User: The target is a response regulatory domain-containing protein.

Target sequence: MKKRNILYIGNHPEILEIVVRLLNAMPGQFGIGASGSEQAQQLFCEYDFDLVLLGCGISELAESALRTFFTNHKPTIVIVQHYGGGSGLLAGEIRTALGEPGKK

Starting minibinder: SLSRRERILRGLFGEIYMLMREGSPERLEEFLERLKRETPENYEMVMEAFNEKFGGDDEKFIEYMKKYEEEMANQ

Here is the predicted structure of the unmutated complex.
């Protein structure tokens, strides 16, 4: 099974820790977290991500800049807002975003 | 559509719920203390909304968020 590379960007360390743990606990996934625009951009250039999850608390200006940066570097990147919740919501958001058996 | 305030509030409720489900009481306390210290307007907003919406009742909050999580997991 091909491994999915997922970047989570969030400003709350306690949440970033949990999200990264949950992402890496799911089969076929590699997750890494960033706590700011500079780190997020650096990691995006180091790894070939399939999905970016934007955490709450990111400013509108930072979000816009990040979306532009990611899309310019990888036009096929999928970028979605993550609103928190437990492992079930996270798994559902990923499934929907990547077009896995999730329905549209 | 959601205002910026509503988006932030929705996200903070989700994060508090995540700490209750996947974290610990200690990590939740740390998160709330950090929120109060670093973004006091957001801290005040989420605590005010929590009291208004759930009457400070953790069980009502958990039940609400669990139903939402179950709905999203079934999509």
């Amino acid at each position: 099974m091909k491994k999915r590379n997922i970047l989570y960007i969030g400003n709350h360390p306690e949440i970033l820790e949990i999200v990264v743990r949950l992402l890496n606990a799911m089969p076929g996934q590699f997750g890494i977290g960033a706590s700011g625009s500079e780190q997020a951009q650096q990691l995006f250039c180091e790894y070939d991500f399939d999905l970016v999850l934007l955490g709450c608390g990111i400013s509108e200006l930072a979000e816009s800049a990040l979306r532009t940066f990611f899309t310019n570097h990888k036009p096929t990147i999928v970028i979605v807002q993550h609103y928190g919740g437990g492992s079930g919501l996270l798994a559902g958001e990923i499934r929907t975003a990547l077009g896995e058996p999730g329905k549209k | 559509s959601l205002s910026r305030r509503e988006r932030i509030l929705r996200g903070l409720f989700g994060e508090i719920y995540m700490l209750m489900r996947e974290g610990s009481p200690e990590r939740l306390e740390e998160f709330l203390e950090r929120l109060k210290r670093e973004t006091p307007e957001n801290y005040e907003m989420v605590m005010e909304a929590f009291n208004e919406k759930f009457g400070g009742d953790d069980e009502k909050f958990i039940e609400y968020m669990k139903k939402y999580e179950e709905e999203m997991a079934n999509q």

Reply: All structures and binding effects here are inferred by computation rather than observed.

User: Which direction does binding move with lysine in place of Arg10 and valine in place of Gln75 in the binder?

Reply: It is predicted to stay about flat. Lys10 rests against the target's Tyr83 as arginine does. Val75 adds a backbone hydrogen bond with the target's Gly102, while binder Glu22 loses one to the target's Ser87. The starting design remains the reference.

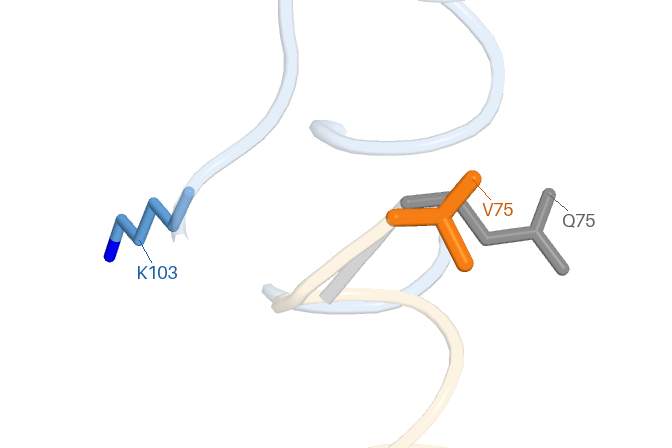
Valine in place of Gln75 near the target's Lys103, with the old side chain gray, the new one orange and target residues blue. Here and below, any dashes link polar atoms that lie close in one sampled model; only those that persist from model to model count as bonds in the text.

User: Does binding survive asparagine in place of Arg27 and arginine in place of Phe31 intact?

Reply: No, it is predicted to weaken sharply. In the reference, Arg27 forms a salt bridge with the target's Glu17, and Phe31 lies against its His12, Glu14 and Ile15. The variant has no reliable pose, so neither edit can be singled out.

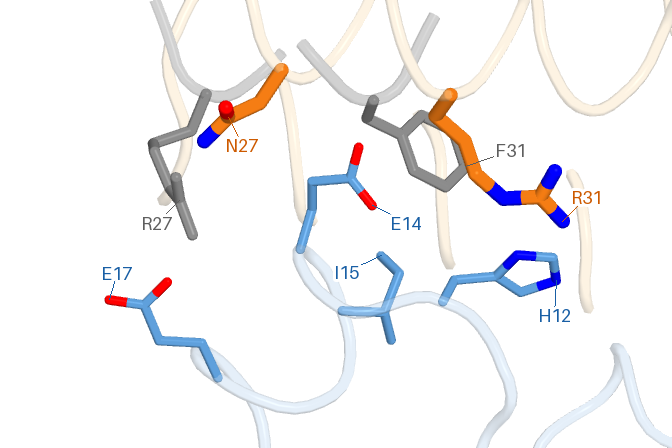
Asparagine at 27 and arginine at 31, with the target's His12, Glu14, Ile15 and Glu17.

User: Imagine aspartate in place of Glu15 and lysine in place of Arg27. How would affinity compare?

Reply: Predicted affinity is lower than the reference's. Lys27 keeps the salt bridge, but the shorter Asp15 loses glutamate's hydrogen bond to the target's His12 and its contact with Cys56. Reach at binder position 15 is the likelier problem.

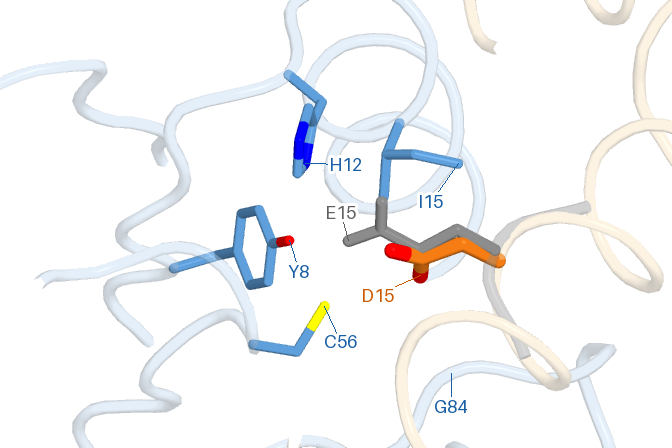
Aspartate in place of Glu15, with the target's His12, Ile15 and Cys56.

User: Characterise the effect of alanine in place of Phe31 and serine in place of Arg34.

Reply: Strongly unfavourable in the predictions, with no dependable pose. The small side chains give up both the aromatic ring and Arg34, which lies along the target's Pro13 and pairs with its Glu14. Their separate costs are unknown.

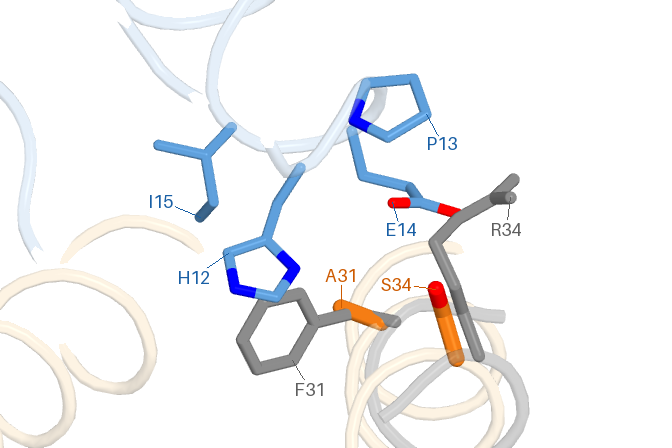
Alanine at 31 and serine at 34, with the target's His12, Pro13, Glu14 and Ile15.

User: Which way does binding go with arginine in place of Glu22 and methionine in place of Arg27?

Reply: Downward, as modelled. Arg22 hydrogen-bonds to the target's Ser87 but loses glutamate's bond to that residue's backbone and its contact with Leu22. Uncharged Met27 touches the target's Glu14 and Ile18 instead of pairing with Glu17. Either edit could contribute.

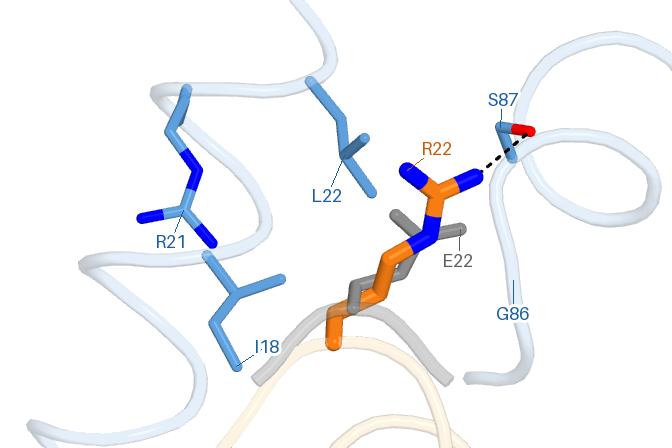
Arginine in place of Glu22, with the target's Ile18, Arg21, Leu22 and Ser87.

User: Does binding hold up with glycine in place of Glu15 and asparagine in place of Glu69?

Reply: No, it is expected to weaken. Gly15 has no side chain to reach the target's His12. Glu69 hydrogen-bonds to the target's backbone from Gly86 to Gly88, whereas the shorter Asn69 only grazes that region. Two polar anchors disappear together.

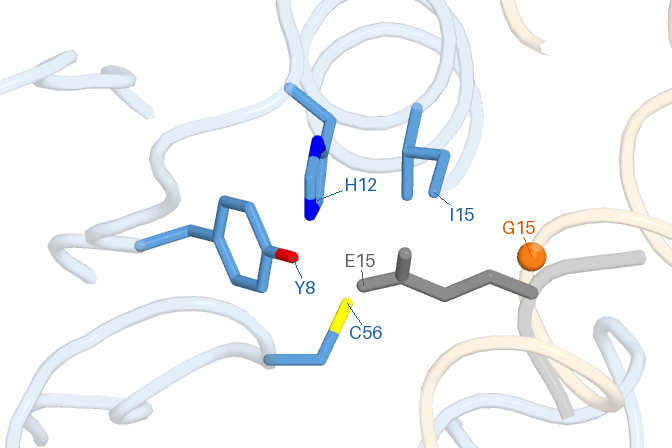
Glycine in place of Glu15, with the target's His12, Ile15 and Cys56.

User: Suppose the binder has tyrosine in place of Met18 and asparagine in place of Leu19. How would affinity compare?

Reply: It is computed to be lower. Tyr18 keeps methionine's contacts and adds more, including a hydrogen bond to the target's His82. Polar Asn19, however, scarcely meets the target's Ile15 and Ile18, which leucine covers. Losing that hydrophobic packing may outweigh any gain, though tyrosine could also be at fault.

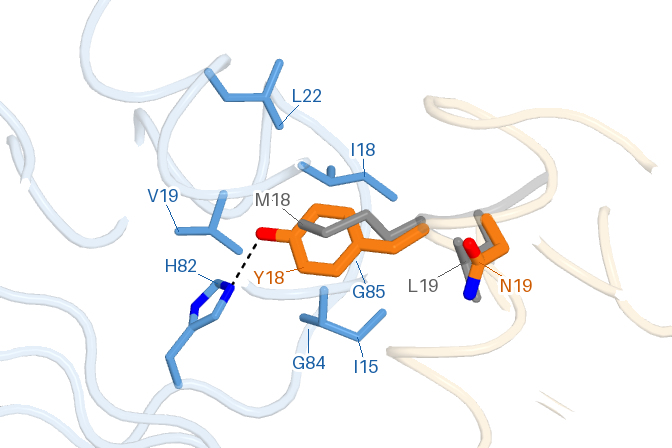
Tyrosine at 18 and asparagine at 19, with the target's Ile15, Ile18, Val19 and His82.

User: What is the effect of glutamine in place of Glu15 and isoleucine in place of Leu19?

Reply: Predicted binding suffers greatly. Ile19 keeps leucine's partners, but Gln15 loses the target's His12 and Cys56, and binder Arg7 loses its salt bridge to the target's Glu63. Glutamine matches glutamate in length, so charge may matter too, although isoleucine's branching could share the blame.

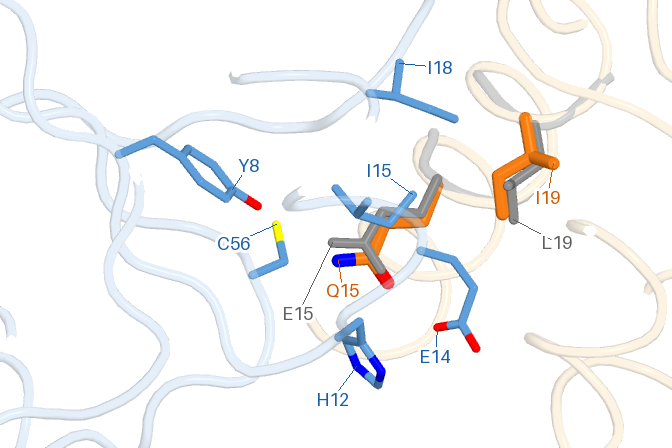
Glutamine at 15 and isoleucine at 19, with the target's His12, Ile15, Ile18 and Cys56.

User: Where does binding move with tryptophan in place of Glu15?

Reply: Steeply downward, by prediction. The large ring touches more of the target, including Gly55 and His82, but lacks the His12 hydrogen bond, and binder Met18 loses contact with the target's Ile15. Bulk apparently cannot replace a well-placed carboxylate.

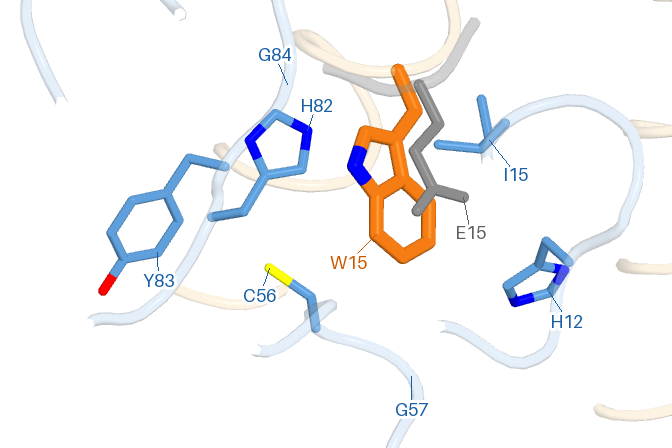
Tryptophan in place of Glu15, with the target's His12, Ile15, Cys56 and His82.

User: Does binding survive leucine in place of Ala73?

Reply: Yes, and it is predicted to improve. Alanine touches the target's Gly88, and its backbone hydrogen-bonds to Arg95. Leucine gives up that bond but reaches the target's Leu89, plausibly burying more hydrophobic surface. This variant becomes the reference.

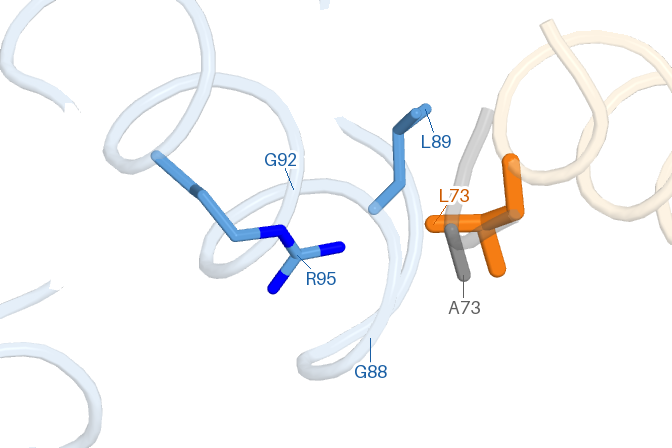
Leucine in place of Ala73, with the target's Gly88, Leu89, Gly92 and Arg95.

User: Imagine histidine in place of Arg27 and alanine in place of Leu73. How would affinity compare?

Reply: Modelled affinity is far lower. Ala73 gives up the packing against the target's Gly88 and Leu89, and His27, shorter and mostly neutral, drops the salt bridge to its Glu17. Binder Glu22 also loses its bonds to the target's Ser87. Undoing the leucine probably explains only part of the fall.

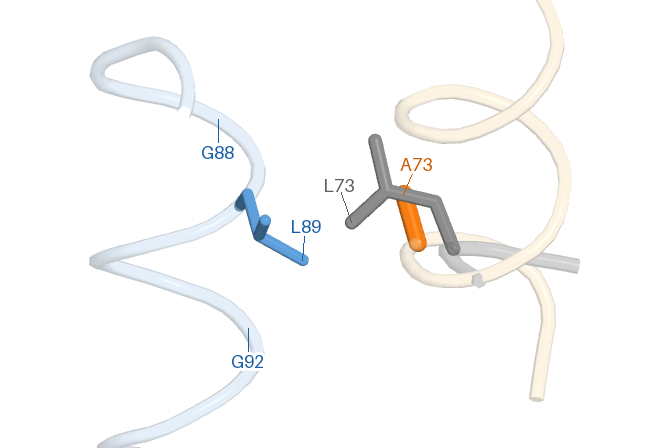
Alanine in place of Leu73, with the target's Gly88, Leu89 and Gly92.

User: Characterise the effect of arginine in place of Glu15.

Reply: Very unfavourable, according to the predictions, and no convincing pose emerges. A longer, positive side chain is presumably a poor match for the spot where glutamate hydrogen-bonds to the target's His12.

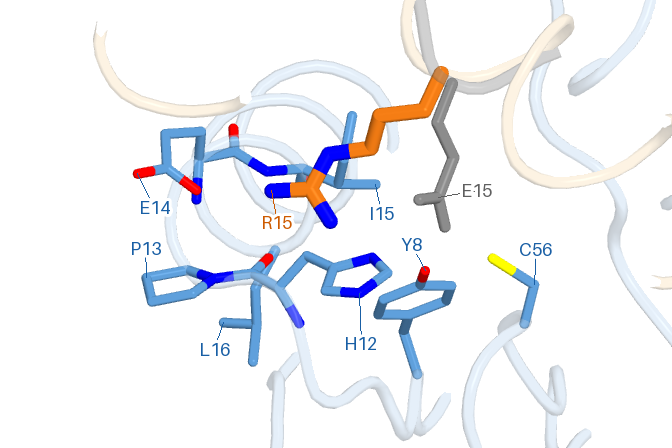
Arginine in place of Glu15, laid onto the earlier design's pose beside the target's His12, Ile15 and Cys56.

User: Which direction does binding take with arginine in place of Glu22, by itself?

Reply: Far downward in the model. Arg22 still hydrogen-bonds to the target's Ser87, but again loses the backbone bond there and the contact with Leu22. Arginine cannot accept a bond from a backbone NH as glutamate can, and it brings positive charge near the target's Arg21. Both may hurt.

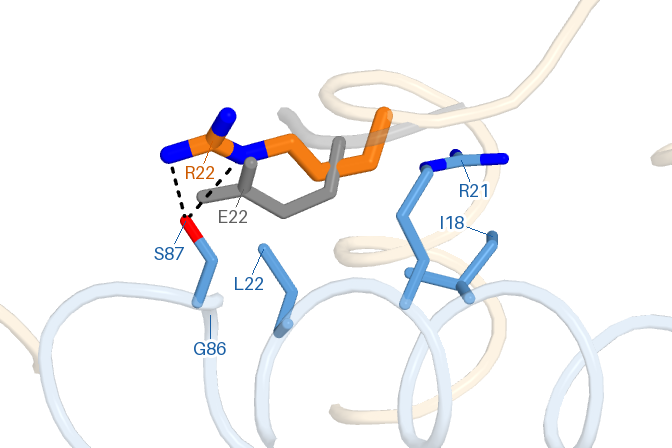
Arginine in place of Glu22, with the target's Ile18, Arg21, Leu22 and Ser87.

User: Does binding stay intact with lysine in place of Glu30 and methionine in place of Phe31?

Reply: No, a large loss is predicted. Lys30 removes a like-charge pairing with the target's Glu14, which ought to help. But Met31 loses phenylalanine's contact with the target's His12, and binder Arg34 no longer lies against Glu14. The missing ring is a plausible cause, though it is not isolated.

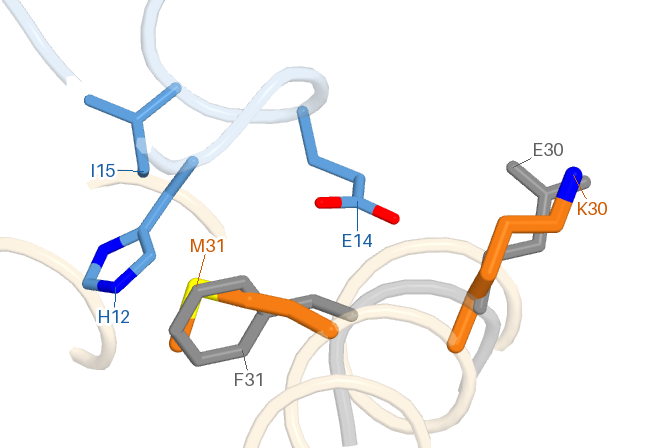
Lysine at 30 and methionine at 31, with the target's His12, Glu14 and Ile15.

User: Picture tyrosine in place of Leu73. How would affinity compare?

Reply: Expected affinity is lower than the reference's. Tyr73 keeps the target's Gly88, reaches Ala91 and makes a backbone bond to Arg95, but leaves Leu89. Since alanine also misses Leu89, that contact looks like leucine's advantage.

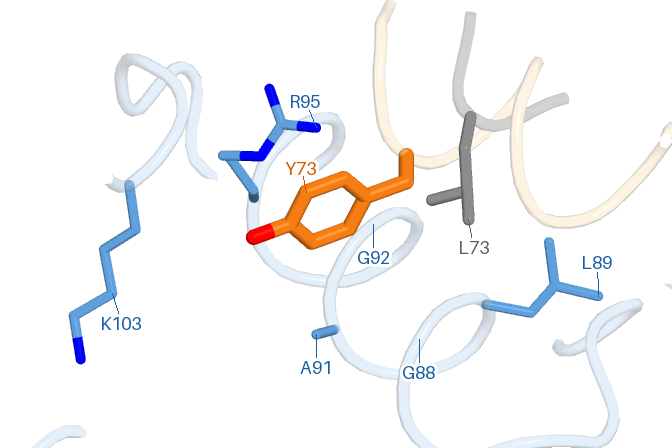
Tyrosine in place of Leu73, with the target's Gly88, Leu89, Ala91 and Arg95.

User: How would you describe the effect of tyrosine in place of Glu69?

Reply: Unfavourable: computed binding suffers. Tyr69 still touches the target's Leu89 and adds Gly85, but its hydrogen bond goes to the backbone of Tyr83 instead of Gly86. The exposed NH groups of this glycine-rich loop probably suit a carboxylate better.

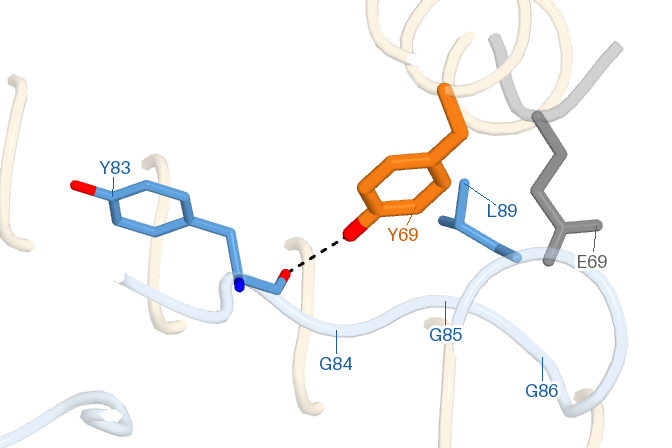
Tyrosine in place of Glu69, with the target's Tyr83, Gly85, Gly86 and Leu89.

User: Which way does binding move with lysine in place of Glu69?

Reply: Downward, the predictions say. Lys69 lies against the target's Gly88 and Leu89 but makes no hydrogen bond to Gly86. Like asparagine and tyrosine, it lacks the negative charge that this loop seems to favor.

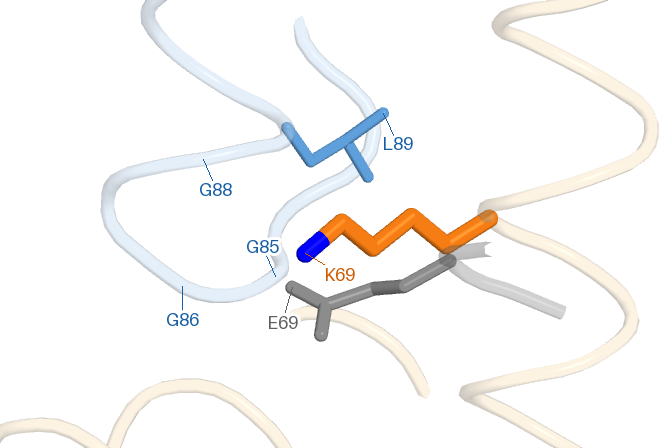
Lysine in place of Glu69, with the target's Gly86, Gly88 and Leu89.

User: Does binding survive lysine in place of Thr39 and glutamate in place of Asn42?

Reply: Yes, and predicted binding improves. Neither original residue touches the target consistently, nor does Glu42, and Lys39 only brushes its His12 and Gly57. The contacts don't explain the gain, and neither edit can take sole credit. Both carry forward into the new reference.

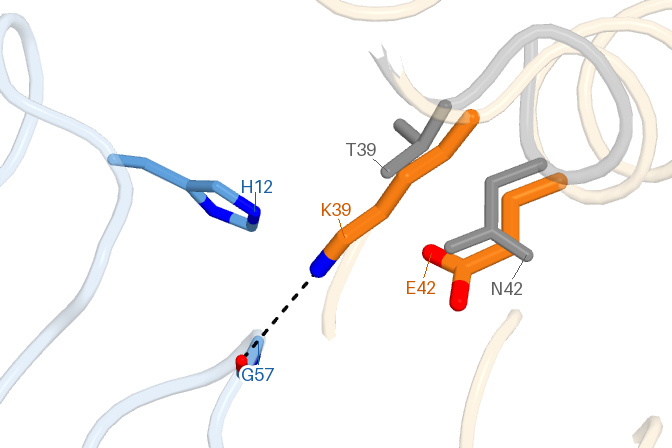
Lysine at 39 and glutamate at 42, with the target's His12 and Gly57.

User: Imagine serine in place of Arg7. How would affinity compare?

Reply: It is predicted to be lower. Arg7 forms a salt bridge with the target's Glu63 and a hydrogen bond with its Gln81, while little Ser7 only skims Tyr83. Binder Arg4 gains a salt bridge to the target's Glu60, apparently without making up the loss.

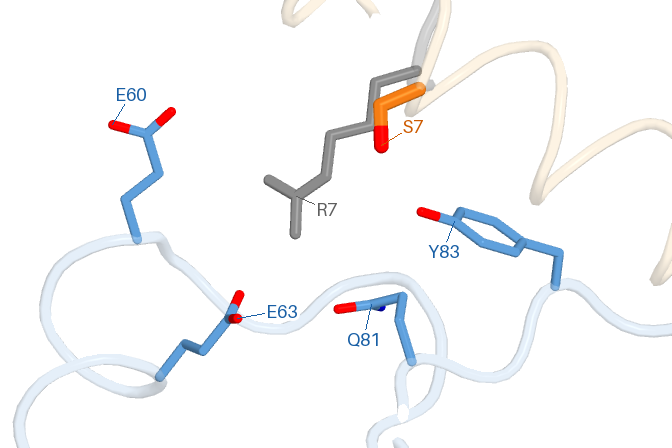
Serine in place of Arg7, with the target's Glu60, Glu63, Gln81 and Tyr83.

User: Which design is best overall?

Reply: The one carrying Leu73, Lys39 and Glu42. Its interface is confidently modelled, and it is predicted to bind far better than the starting design.

Final sequence: SLSRRERILRGLFGEIYMLMREGSPERLEEFLERLKREKPEEYEMVMEAFNEKFGGDDEKFIEYMKKYEEEMLNQ

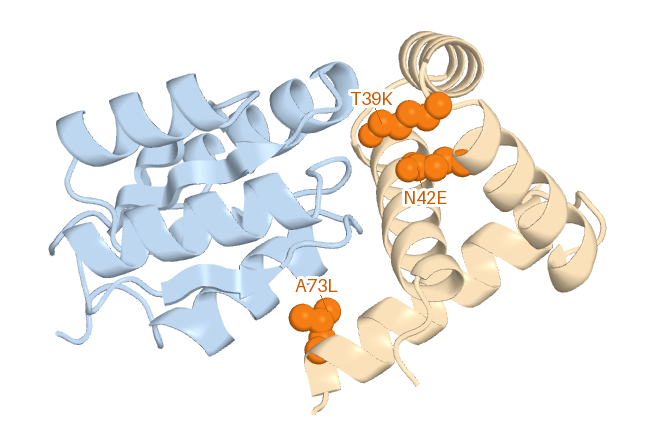
The final complex, with the target pale blue, the binder pale orange and side chains that differ from the start as orange spheres.

User: What does this target want from a binder?

Reply: The predictions favor a hydrophobic core with precisely placed charges around it. Binder Met18, Leu19 and Phe31 cover the target's helical patch around Ile15 and Ile18, though these positions are tested only in paired edits. Leucine at 73, reaching the target's Leu89, does better than alanine or tyrosine.

Glutamate is favored at binder position 15, facing the target's His12, and at 22 and 69, facing its backbone around Gly86 and Ser87. A long positive side chain at 7 meets the target's Glu63. Arg27 and Arg34 likewise pair with its Glu17 and Glu14, although their individual worth is less certain. Lys39 and Glu42 are favored together, for unclear reasons.

The predictions argue against reversing the charge of those three glutamates, shortening Arg7, or trading a specific hydrogen bond for aromatic bulk that merely touches more of the target.